Reshaping an antibody against a PadR domain

The starting design is an antibody Fv that straddles two surfaces of its target, the N-terminal domain of a bacterial PadR transcription regulator. Its heavy chain (HC) sits over a cluster of loops and strands, while its light chain (LC) lies along a helix rich in glutamate. Every structure and effect described here comes from a prediction model, and real binding may differ.

Target: MEPKREPLTESYFYILLCLYSHANHGYGIMQEAGRLSGGRVKIGSGTMYGAVSNMIKKGWIMESDEESEELQNRGQGVKKKQYVLTGEGRRILEEEILRLTELLESAEKVTGSRPLH

Starting design: VH: DVQLQESGPSLVKPSQTLSLTCSVTGDSISNTGWSWIRKFPGNRLEYMGYVLSKRDTYYNPSLKSRISITRDTSKNQYYLDLNSVTTEDTATYYCANDSLDYWGQGTLVTVSA VL: DIVLTQSPATLSVTPGNSVSLSCRASQSKRLIIHWYQQKSHESPRLLIKYRMFLASGIPSRFRGRGRGTRFRLSINSVETEDFGMYFCQQASIDDNTFGGGTKLEIK

Modelled complex:
């Protein structure tokens, strides 16, 4: 019997997905989520940093051990916190991917369409 | 391109500590987690563990009292220490990223008196 | 711990024929299953993620499927480059284990 689980909101899903391969800043996460969703999901900065705070509390993401120093656009030197996906955060993301995969397999059985690939 | 390369001794005596280094090029090791896997004679694979940071590591329970995986971001390297080895630890050791889509070439370590 | 049992241990096939490799889990959980190929003297190569997603650069003759305790890797029209070892892996929250492997060899 599987543990109880709840679906991620799309914002939480994209935040975790944007951290899947490497660390990223909050702004970078917002930009990448827009790109990955084809513009459909736009995470505002308030929502982004509220979600980040909650995910840190849950142990799903953490601030990088190393502070990133990068100059942003012309005329500004801004240090931005980088976030990384923890092992627990990766587990949460992967469980959601699996949940979605099973939904697509069920849909394929009924509709005759193949899921991805 | 991310590349990984294992280095360390090819022969270790029983009861000693096996220490291996994985050197990573093409990306900073601070950006993601990193794993060690080994393959025994007879083609059995074992996932040994990963490191993301000092606060986020995972060790296979079968190895938990003997294994340590650490990193040095200034050298862009991460390390395997396996204590109190026996001949049953003879294997090819691989480093890999945490999603296991990039692997090193592997290094054979023989544990023999 | 979840035990993955791969069968058959060895599968002999003539190039051009299709095969299916079995991976059976000891428990019926929502399992994250990945598949790897390892040729002689090479590192393992990721083939399939999350039961069914082809990894980057993997040809479409490979297909993963399964649910519950039974997972399969299919290879449609085996090519000579496909011979080697195949491993399934379970990477769920409790542990991270590999199956014992299936050797795919030329008949």
């Amino acid at each position: 019997m599987e543990p109880k689980r709840e679906p991620l909101t799309e914002s939480y899903f994209y935040i975790l997905l944007c951290l899947y391969s490497h660390a990223n800043h909050g702004y970078g996460i917002m930009q990448e989520a827009g790109r990955l969703s084809g513009g459909r999901v736009k995470i505002g900065s308030g929502t982004m940093y509220g979600a980040v705070s909650n995910m840190i509390k849950k142990g799903w993401i953490m601030e990088s051990d190393e502070e990133s120093e990068e100059l942003q656009n012309r005329g500004q030197g801004v240090k931005k916190k980088q976030y990384v996906l923890t092992g627990e955060g990766r587990r949460i993301l992967e469980e959601e991917i699996l949940r979605l995969t099973e939904l697509l397999e069920s849909a394929e059985k009924v509709t005759g369409s193949r899921p991805l690939h | 391109d991310v590349q990984l390369q294992e280095s360390g001794p090819s022969l270790v005596k029983p009861s000693q500590t096996l220490s291996l280094t994985c050197s990573v090029t093409g990306d900073s090791i601070s950006n993601t987690g990193w794993s060690w896997i080994r393959k025994f004679p007879g083609n059995r694979l074992e996932y040994m563990g990963y490191v993301l940071s000092k606060r986020d590591t995972y060790y296979n329970p079968s190895l938990k009292s003997r294994i340590s995986i650490t990193r040095d971001t200034s050298k862009n390297q991460y390390y395997l220490d396996l204590n109190s080895v026996t001949t049953e630890d003879t294997a090819t050791y691989y480093c890999a990223n945490d999603s296991l889509d990039y692997w090193g070439q592997g290094t054979l370590v023989t544990v023999s008196a | 711990d979840i035990v993955l049992t791969q069968s058959p241990a060895t599968l002999s096939v003539t190039p051009g024929n299709s095969v299916s490799l079995s991976c059976r889990a000891s428990q019926s959980k929502r399992l994250i299953i990945h598949w790897y190929q390892q040729k002689s003297h090479e590192s393992p190569r990721l083939l399939i993620k999350y039961r069914m997603f082809l990894a980057s650069g993997i040809p479409s003759r490979f297909r993963g499927r399964g649910r519950g305790t039974r997972f399969r890797l299919s290879i449609n029209s085996v090519e000579t480059e496909d011979f080697g070892m195949y491993f399934c892996q379970q990477a769920s929250i409790d542990d991270n284990t590999f199956g014992g492997g299936t050797k795919l060899e030329i008949k």

Numbering is sequential along each chain rather than following an antibody scheme. Binder residues are marked HC or LC, and unmarked residues belong to the target.

LC Arg30, LC Arg51 and LC Arg67 form salt bridges with Glu102 and Glu105 on the helix. Nearby, LC Lys49 and LC Tyr50 hydrogen bond to Tyr20. HC Asn31 pairs backbone to backbone with Ala23, HC Asp98 meets Arg90, and HC Arg71 meets Asp65. Each variant is built on the best design so far, the incumbent, and compared with it.

The first variant combines LC Ser28Tyr, LC Tyr50Ser and LC Ala91Ile. LC Ser28 has no lasting contact and LC Ala91 grazes Glu94, while LC Tyr50 hydrogen bonds to Tyr20 and Glu94 and rests against Ile97. In this variant, predicted binding is far weaker than in the starting design. The model cannot place the binder reliably, so there are no new contacts to read. Losing the tyrosine ring is a plausible cause, though the other mutations could contribute.

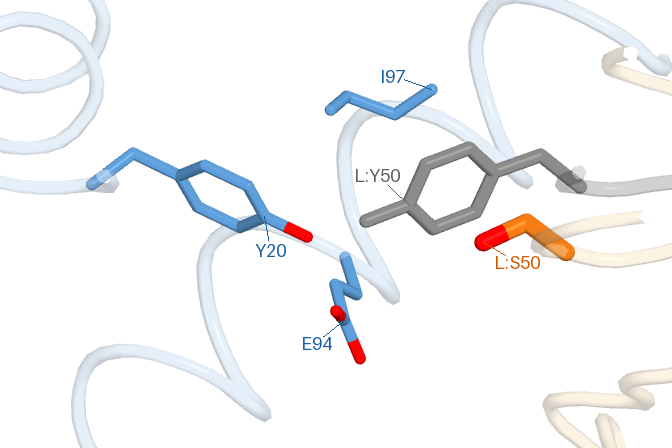
LC Tyr50Ser beside Tyr20, Glu94 and Ile97, with the old side chain gray, the new one orange and target residues blue. Throughout, dashed lines are the polar contacts of just the one model drawn; the text goes by what most predictions agree on, which may be fewer bonds.

Next come HC Arg55Ile, LC Tyr50His and LC Phe53Ser. HC Arg55 brushes Met62, LC Tyr50 links Tyr20 and Glu94, and LC Phe53 lightly meets Ile97 and Thr101. Against the target, the variant shows a large predicted loss in affinity. Again no dependable pose emerges. Shrinking two aromatics near Ile97 may remove too much nonpolar surface, but the blame cannot be divided.

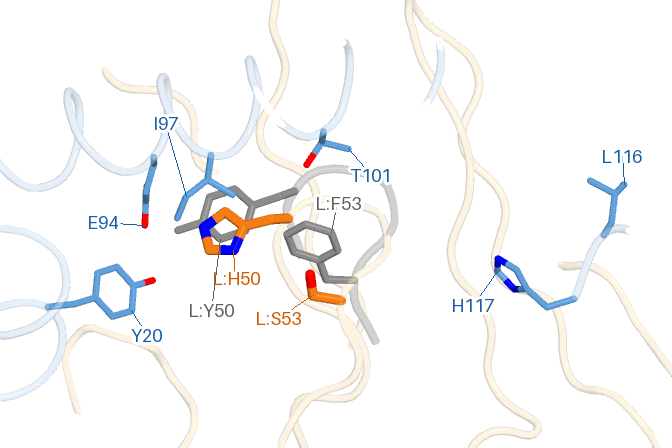
LC Tyr50His and LC Phe53Ser near Tyr20, Glu94, Ile97 and Thr101.

HC Thr32Ile, HC Arg55Ser and LC Leu54Phe replace residues that skim Tyr20 and Ser21, brush Met62 and lean on His117, respectively. Their expected effect on binding is to weaken it. HC Ile32 settles against Ser21, but the other new side chains find no partner, and HC Leu52 leaves Val84. The added contact apparently fails to cover those losses.

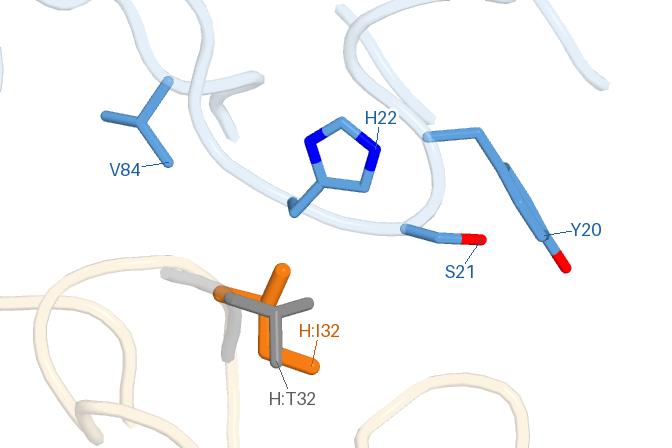
HC Thr32Ile beside Tyr20, Ser21 and His22.

LC Met52Phe and LC Phe53Asp alter neighbors facing the helix, where the methionine rests on Thr101 and the phenylalanine grazes Ile97 and Thr101. Once they are introduced, the design is predicted to be a much weaker binder. Its placement becomes uncertain. A carboxylate probably suits neither nonpolar Ile97 nor the acidic helix, and a rigid ring may fit less easily than methionine.

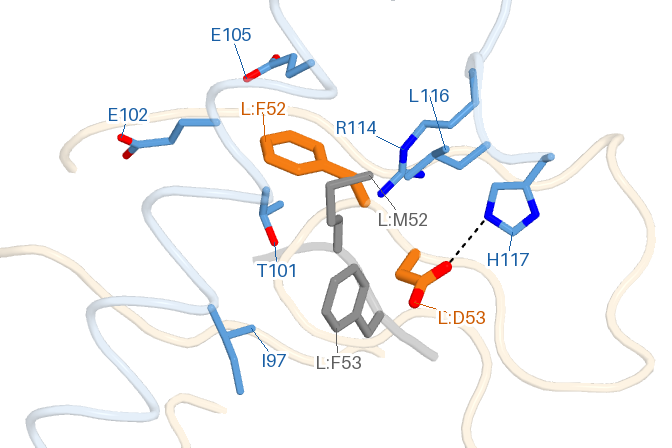
LC Met52Phe and LC Phe53Asp near Ile97, Thr101, Glu102 and Glu105.

Another variant carries HC Tyr50Lys, HC Arg55Gln and LC Ile32Ala. The heavy chain residues only skim Gly87 and Met62, while LC Ile32 lies against Glu94. Here the modelled bond with the target is about as strong as the incumbent's. The pose shifts: HC Leu52 and HC Asp56 lose their packing against Thr86, while LC Arg30 reaches Arg99 and LC Tyr50 gains Leu98. The exchanges seem to cancel, and the starting design stays.

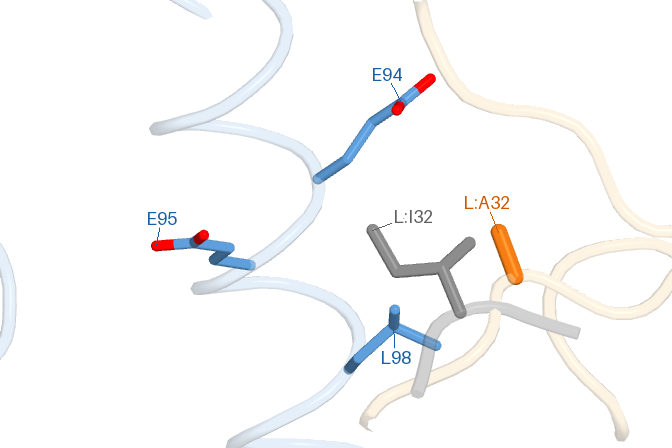
LC Ile32Ala beside Glu94, Glu95 and Leu98.

HC Gly33Phe, HC Ser99Asn and HC Leu100Ser change positions with little direct involvement. Only HC Ser99 reaches the target, lightly, at Tyr20 and Arg90. The computed result is a gain in affinity, and this variant becomes the incumbent. HC Phe33 now covers Thr86, Gly87 and Arg90. HC Asn99 hydrogen bonds to the Tyr20 backbone and to Arg90, while HC Ser100 just reaches Ser21. A ring filling empty space and an amide able to both donate and accept hydrogen bonds are each plausible contributors.

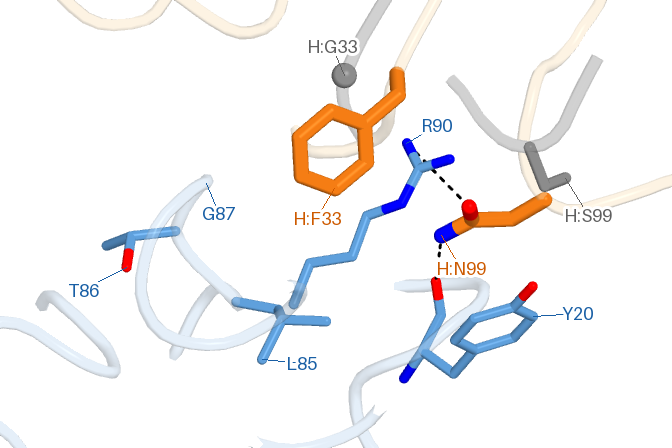
HC Ser99Asn and HC Gly33Phe beside Tyr20, Thr86, Gly87 and Arg90.

LC Lys49Val and LC Met52Tyr replace the lysine bonded to Tyr20 and the methionine now lying across Thr101 and Leu104. What they do to predicted binding is weaken it. Valine cannot supply the hydrogen bond, and LC Tyr52 keeps only Thr101. LC Tyr50 and HC Asn99 also lose their bonds to Tyr20, suggesting that the polar contacts around it depend on one another.

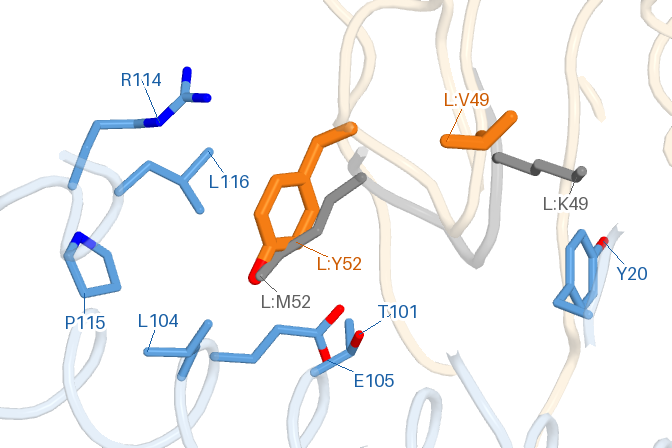
LC Met52Tyr and LC Lys49Val near Tyr20, Thr101 and Leu104.

HC Asn31Ser and LC Phe53Ile act on opposite sides of the interface. In the incumbent, the asparagine lies against Ala23 and Val84, and the phenylalanine against Ile97. With both introduced, the design is expected to bind more tightly, and it takes over as incumbent. HC Ser31 nestles against His22 and Ala23, restoring the backbone pairing with Ala23. HC Phe33 gains Leu85, and the LC Gly66 backbone bonds to Glu105. The smaller serine may let the loops approach more closely. LC Ile53 only grazes Ile97, so a ring is evidently dispensable there.

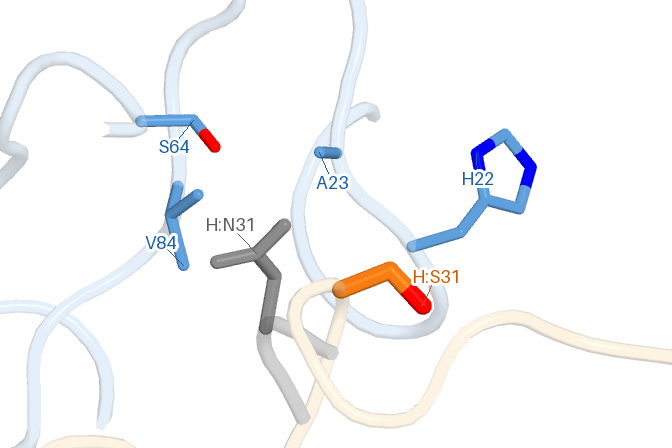
HC Asn31Ser beside His22, Ala23 and Val84.

HC Ser100Lys, LC Tyr50His and LC Asp94Leu follow. HC Ser100 brushes Ser21, LC Tyr50 bonds to Tyr20 and Glu94, and LC Asp94 has no regular partner. Predicted binding in this variant roughly matches the incumbent, which stays. LC His50 gives up Tyr20 but keeps the Glu94 bond and the packing against Ile97, while the other new residues stay clear of the target. A polar ring seems able to do much of tyrosine's job, so histidine alone is an unlikely explanation for the earlier failure alongside LC Phe53Ser.

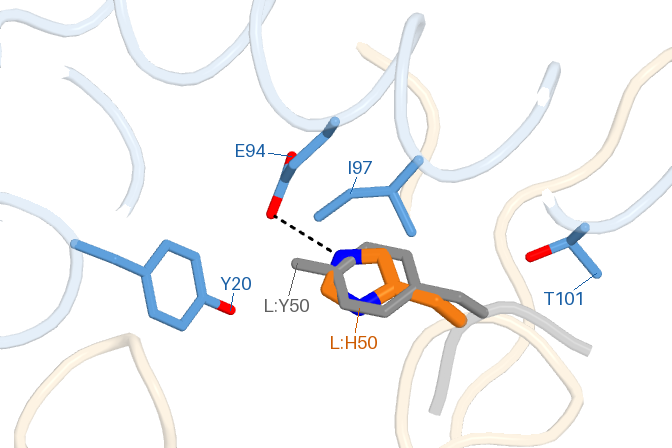
LC Tyr50His beside Tyr20, Glu94 and Ile97.

Next are HC Phe33Trp, HC Leu52Ser and LC Arg30Tyr. HC Phe33 spans Leu85, Thr86, Gly87 and Arg90, HC Leu52 covers Met62 and Thr86, and LC Arg30 meets Leu98 and pairs with Glu102. The model predicts a loss in affinity. Tryptophan misses Leu85, serine makes no lasting contact, and tyrosine forfeits the salt bridge. HC Asn99 and HC Asp56 lose hydrogen bonds too. Lost packing and lost charge pairing could both be responsible.

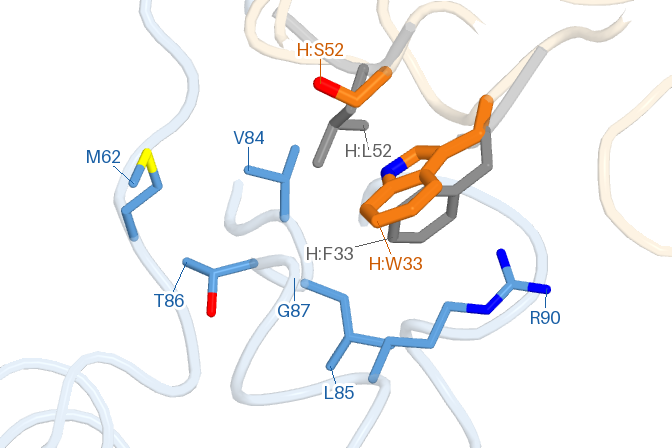
HC Phe33Trp and HC Leu52Ser near Met62, Leu85, Thr86, Gly87 and Arg90.

HC Ser31Gln and HC Thr32His enlarge adjacent residues, one paired with the Ala23 backbone and the other now bonded to the Ser21 backbone. Together they are expected to weaken binding. HC His32 keeps its bond and adds packing against Ser21 and His22, but HC Gln31 loses the backbone pairing. The extra bulk may hold the loops slightly apart.

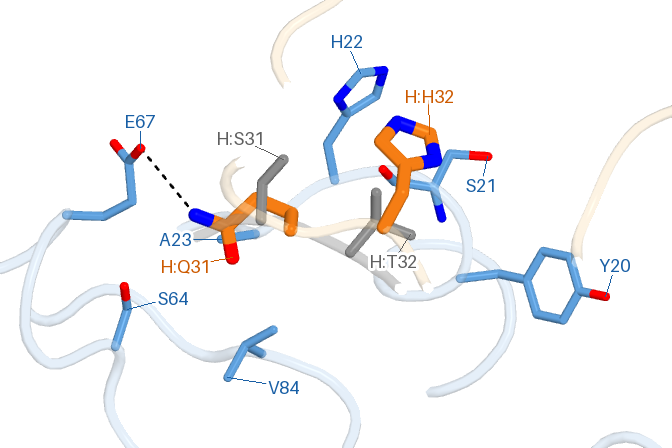
HC Ser31Gln and HC Thr32His beside Ser21, His22 and Ala23.

HC Thr32Arg and LC Tyr50Lys replace the threonine bonded to Ser21 and the tyrosine linking Tyr20, Glu94 and Ile97. With these in place, the design becomes a far weaker binder in the prediction. No trustworthy complex is found. Lysine could in principle pair with Glu94, but it lacks a ring's flat surface, and arginine may crowd the Ser21 loop.

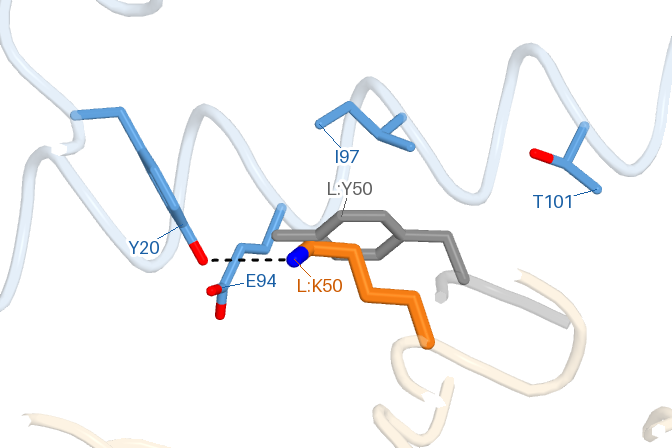
LC Tyr50Lys beside Tyr20, Glu94 and Ile97.

HC Asn99Asp, LC Lys49Phe and LC Met52Gly alter the amide bridging Tyr20 and Arg90, the lysine bonded to Tyr20, and the methionine on Thr101. This variant's computed bond with the target is much weaker than the incumbent's. HC Asp99 bonds to Ser21 instead of its former partners, both new light chain residues lose contact, and LC Tyr50 loses its bonds to Tyr20 and Glu94. A new salt bridge from LC Asp94 to Arg91 seems poor compensation for the disrupted network.

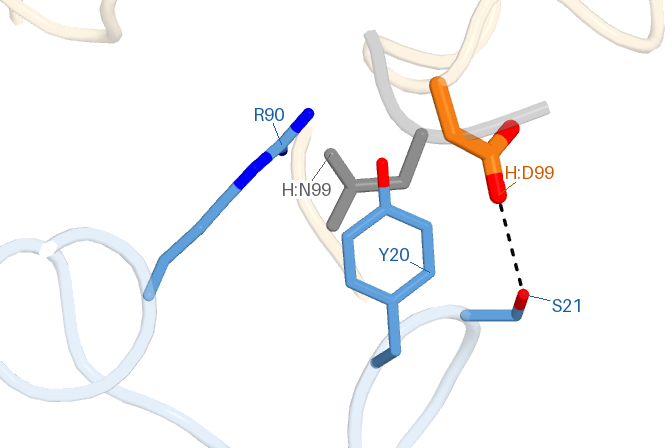
HC Asn99Asp among Tyr20, Ser21 and Arg90.

HC Asp27Glu, HC Ser53Glu and HC Asn99Asp change residues that graze Ser21, skim Met62 and bridge Tyr20 and Arg90, respectively. The expected result is a loss in affinity. HC Glu27 adds little. HC Glu53 bonds to Ser64 and the Asp65 backbone but brings negative charge close to Asp65 and Glu66, and HC Ser31 loses its backbone pairing. HC Asp99 again misses both of asparagine's bonds. Aspartate cannot donate to a backbone carbonyl, which may explain the Tyr20 loss, though not the Arg90 one.

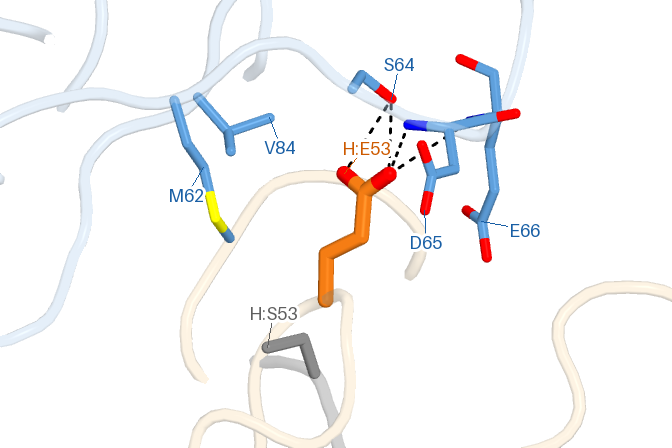
HC Ser53Glu beside Ser64, Asp65 and Glu66.

HC Asp27Leu, HC Thr57Leu and LC Ile93Tyr come next. HC Asp27 brushes Ser21, HC Thr57 has no persistent contact, and LC Ile93 lies against Gly87 and Arg91. Their predicted effect is to strengthen binding, making this the new incumbent. HC Leu27 rests against His22, LC Tyr93 against Arg91, and HC Leu57 remains out of contact. Leucine may suit the histidine ring, and aromatics often stack well with arginine, but these modest contact changes do not identify the cause.

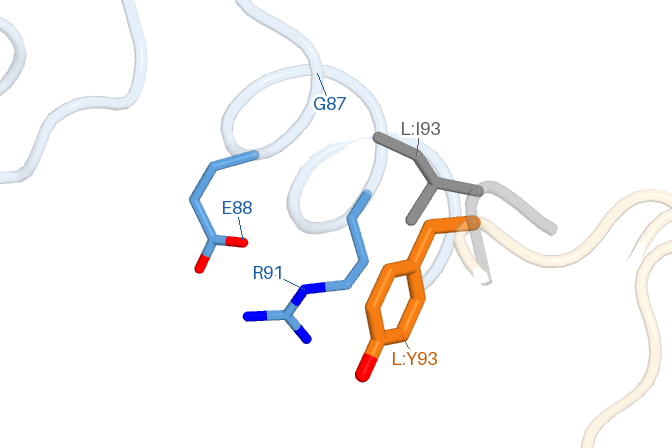
LC Ile93Tyr near Gly87, Glu88 and Arg91.

LC Tyr50Ser and LC Arg51His replace the tyrosine engaging Tyr20, Glu94 and Ile97, and the arginine that crosses Leu98 to pair with Glu102. Once both are introduced, the modelled binder is far weaker. Serine only grazes Ile97, and histidine meets Leu98 and Thr101 without a salt bridge. HC Asn99 loses its hydrogen bonds as well. Removing the ring and the charge together probably loosens the whole arrangement.

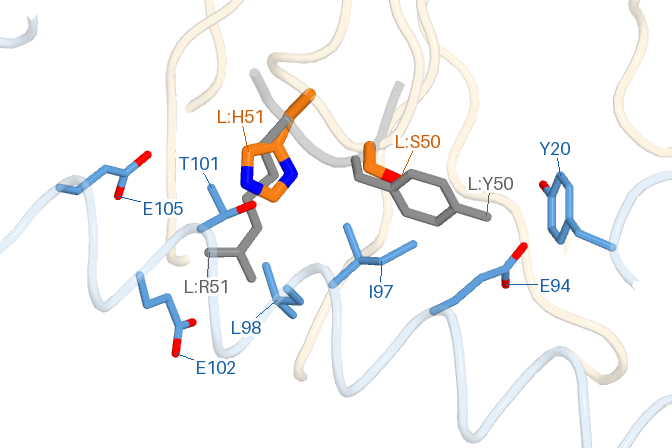
LC Tyr50Ser and LC Arg51His near Tyr20, Glu94, Ile97, Leu98 and Glu102.

The best design is therefore the last incumbent, predicted to bind far better than the start and with a confidently modelled interface. It carries HC Asp27Leu, HC Asn31Ser, HC Gly33Phe, HC Thr57Leu, HC Ser99Asn, HC Leu100Ser, LC Phe53Ile and LC Ile93Tyr.

Final design: VH: DVQLQESGPSLVKPSQTLSLTCSVTGLSISSTFWSWIRKFPGNRLEYMGYVLSKRDLYYNPSLKSRISITRDTSKNQYYLDLNSVTTEDTATYYCANDNSDYWGQGTLVTVSA VL: DIVLTQSPATLSVTPGNSVSLSCRASQSKRLIIHWYQQKSHESPRLLIKYRMILASGIPSRFRGRGRGTRFRLSINSVETEDFGMYFCQQASYDDNTFGGGTKLEIK

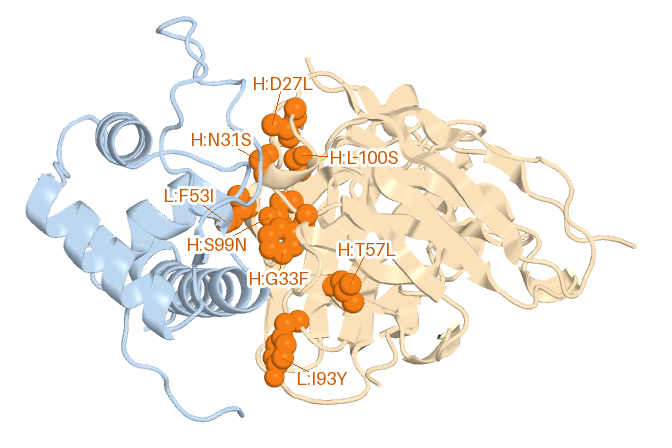
The final complex, with the target pale blue, the binder pale orange and side chains that differ from the start as orange spheres.

Since mutations always came in groups, the preferences for single positions are inferences. Around Tyr20, Arg90 and Glu94, the predictions favor a shared polar network: lysine at LC 49, tyrosine or possibly histidine at LC 50, and asparagine at HC 99, with HC Asp98 pairing with Arg90. Along the helix they favor arginines at LC 30, 51 and 67 facing Glu102 and Glu105, methionine at LC 52 over Thr101, and a nonpolar residue at LC 53.

At the Ser21 to Ala23 loop, they favor a compact serine and threonine at HC 31 and 32, bonding to the target's backbone, with leucine at HC 27 beside His22. Around Thr86 they favor phenylalanine at HC 33 and leucine at HC 52, and beside Arg91 a tyrosine at LC 93. They disfavor removing the ring at LC 50, crowding HC 31 and 32, giving up salt bridges to Glu102, and placing acids at HC 99, at LC 53, or near Asp65 and Glu66.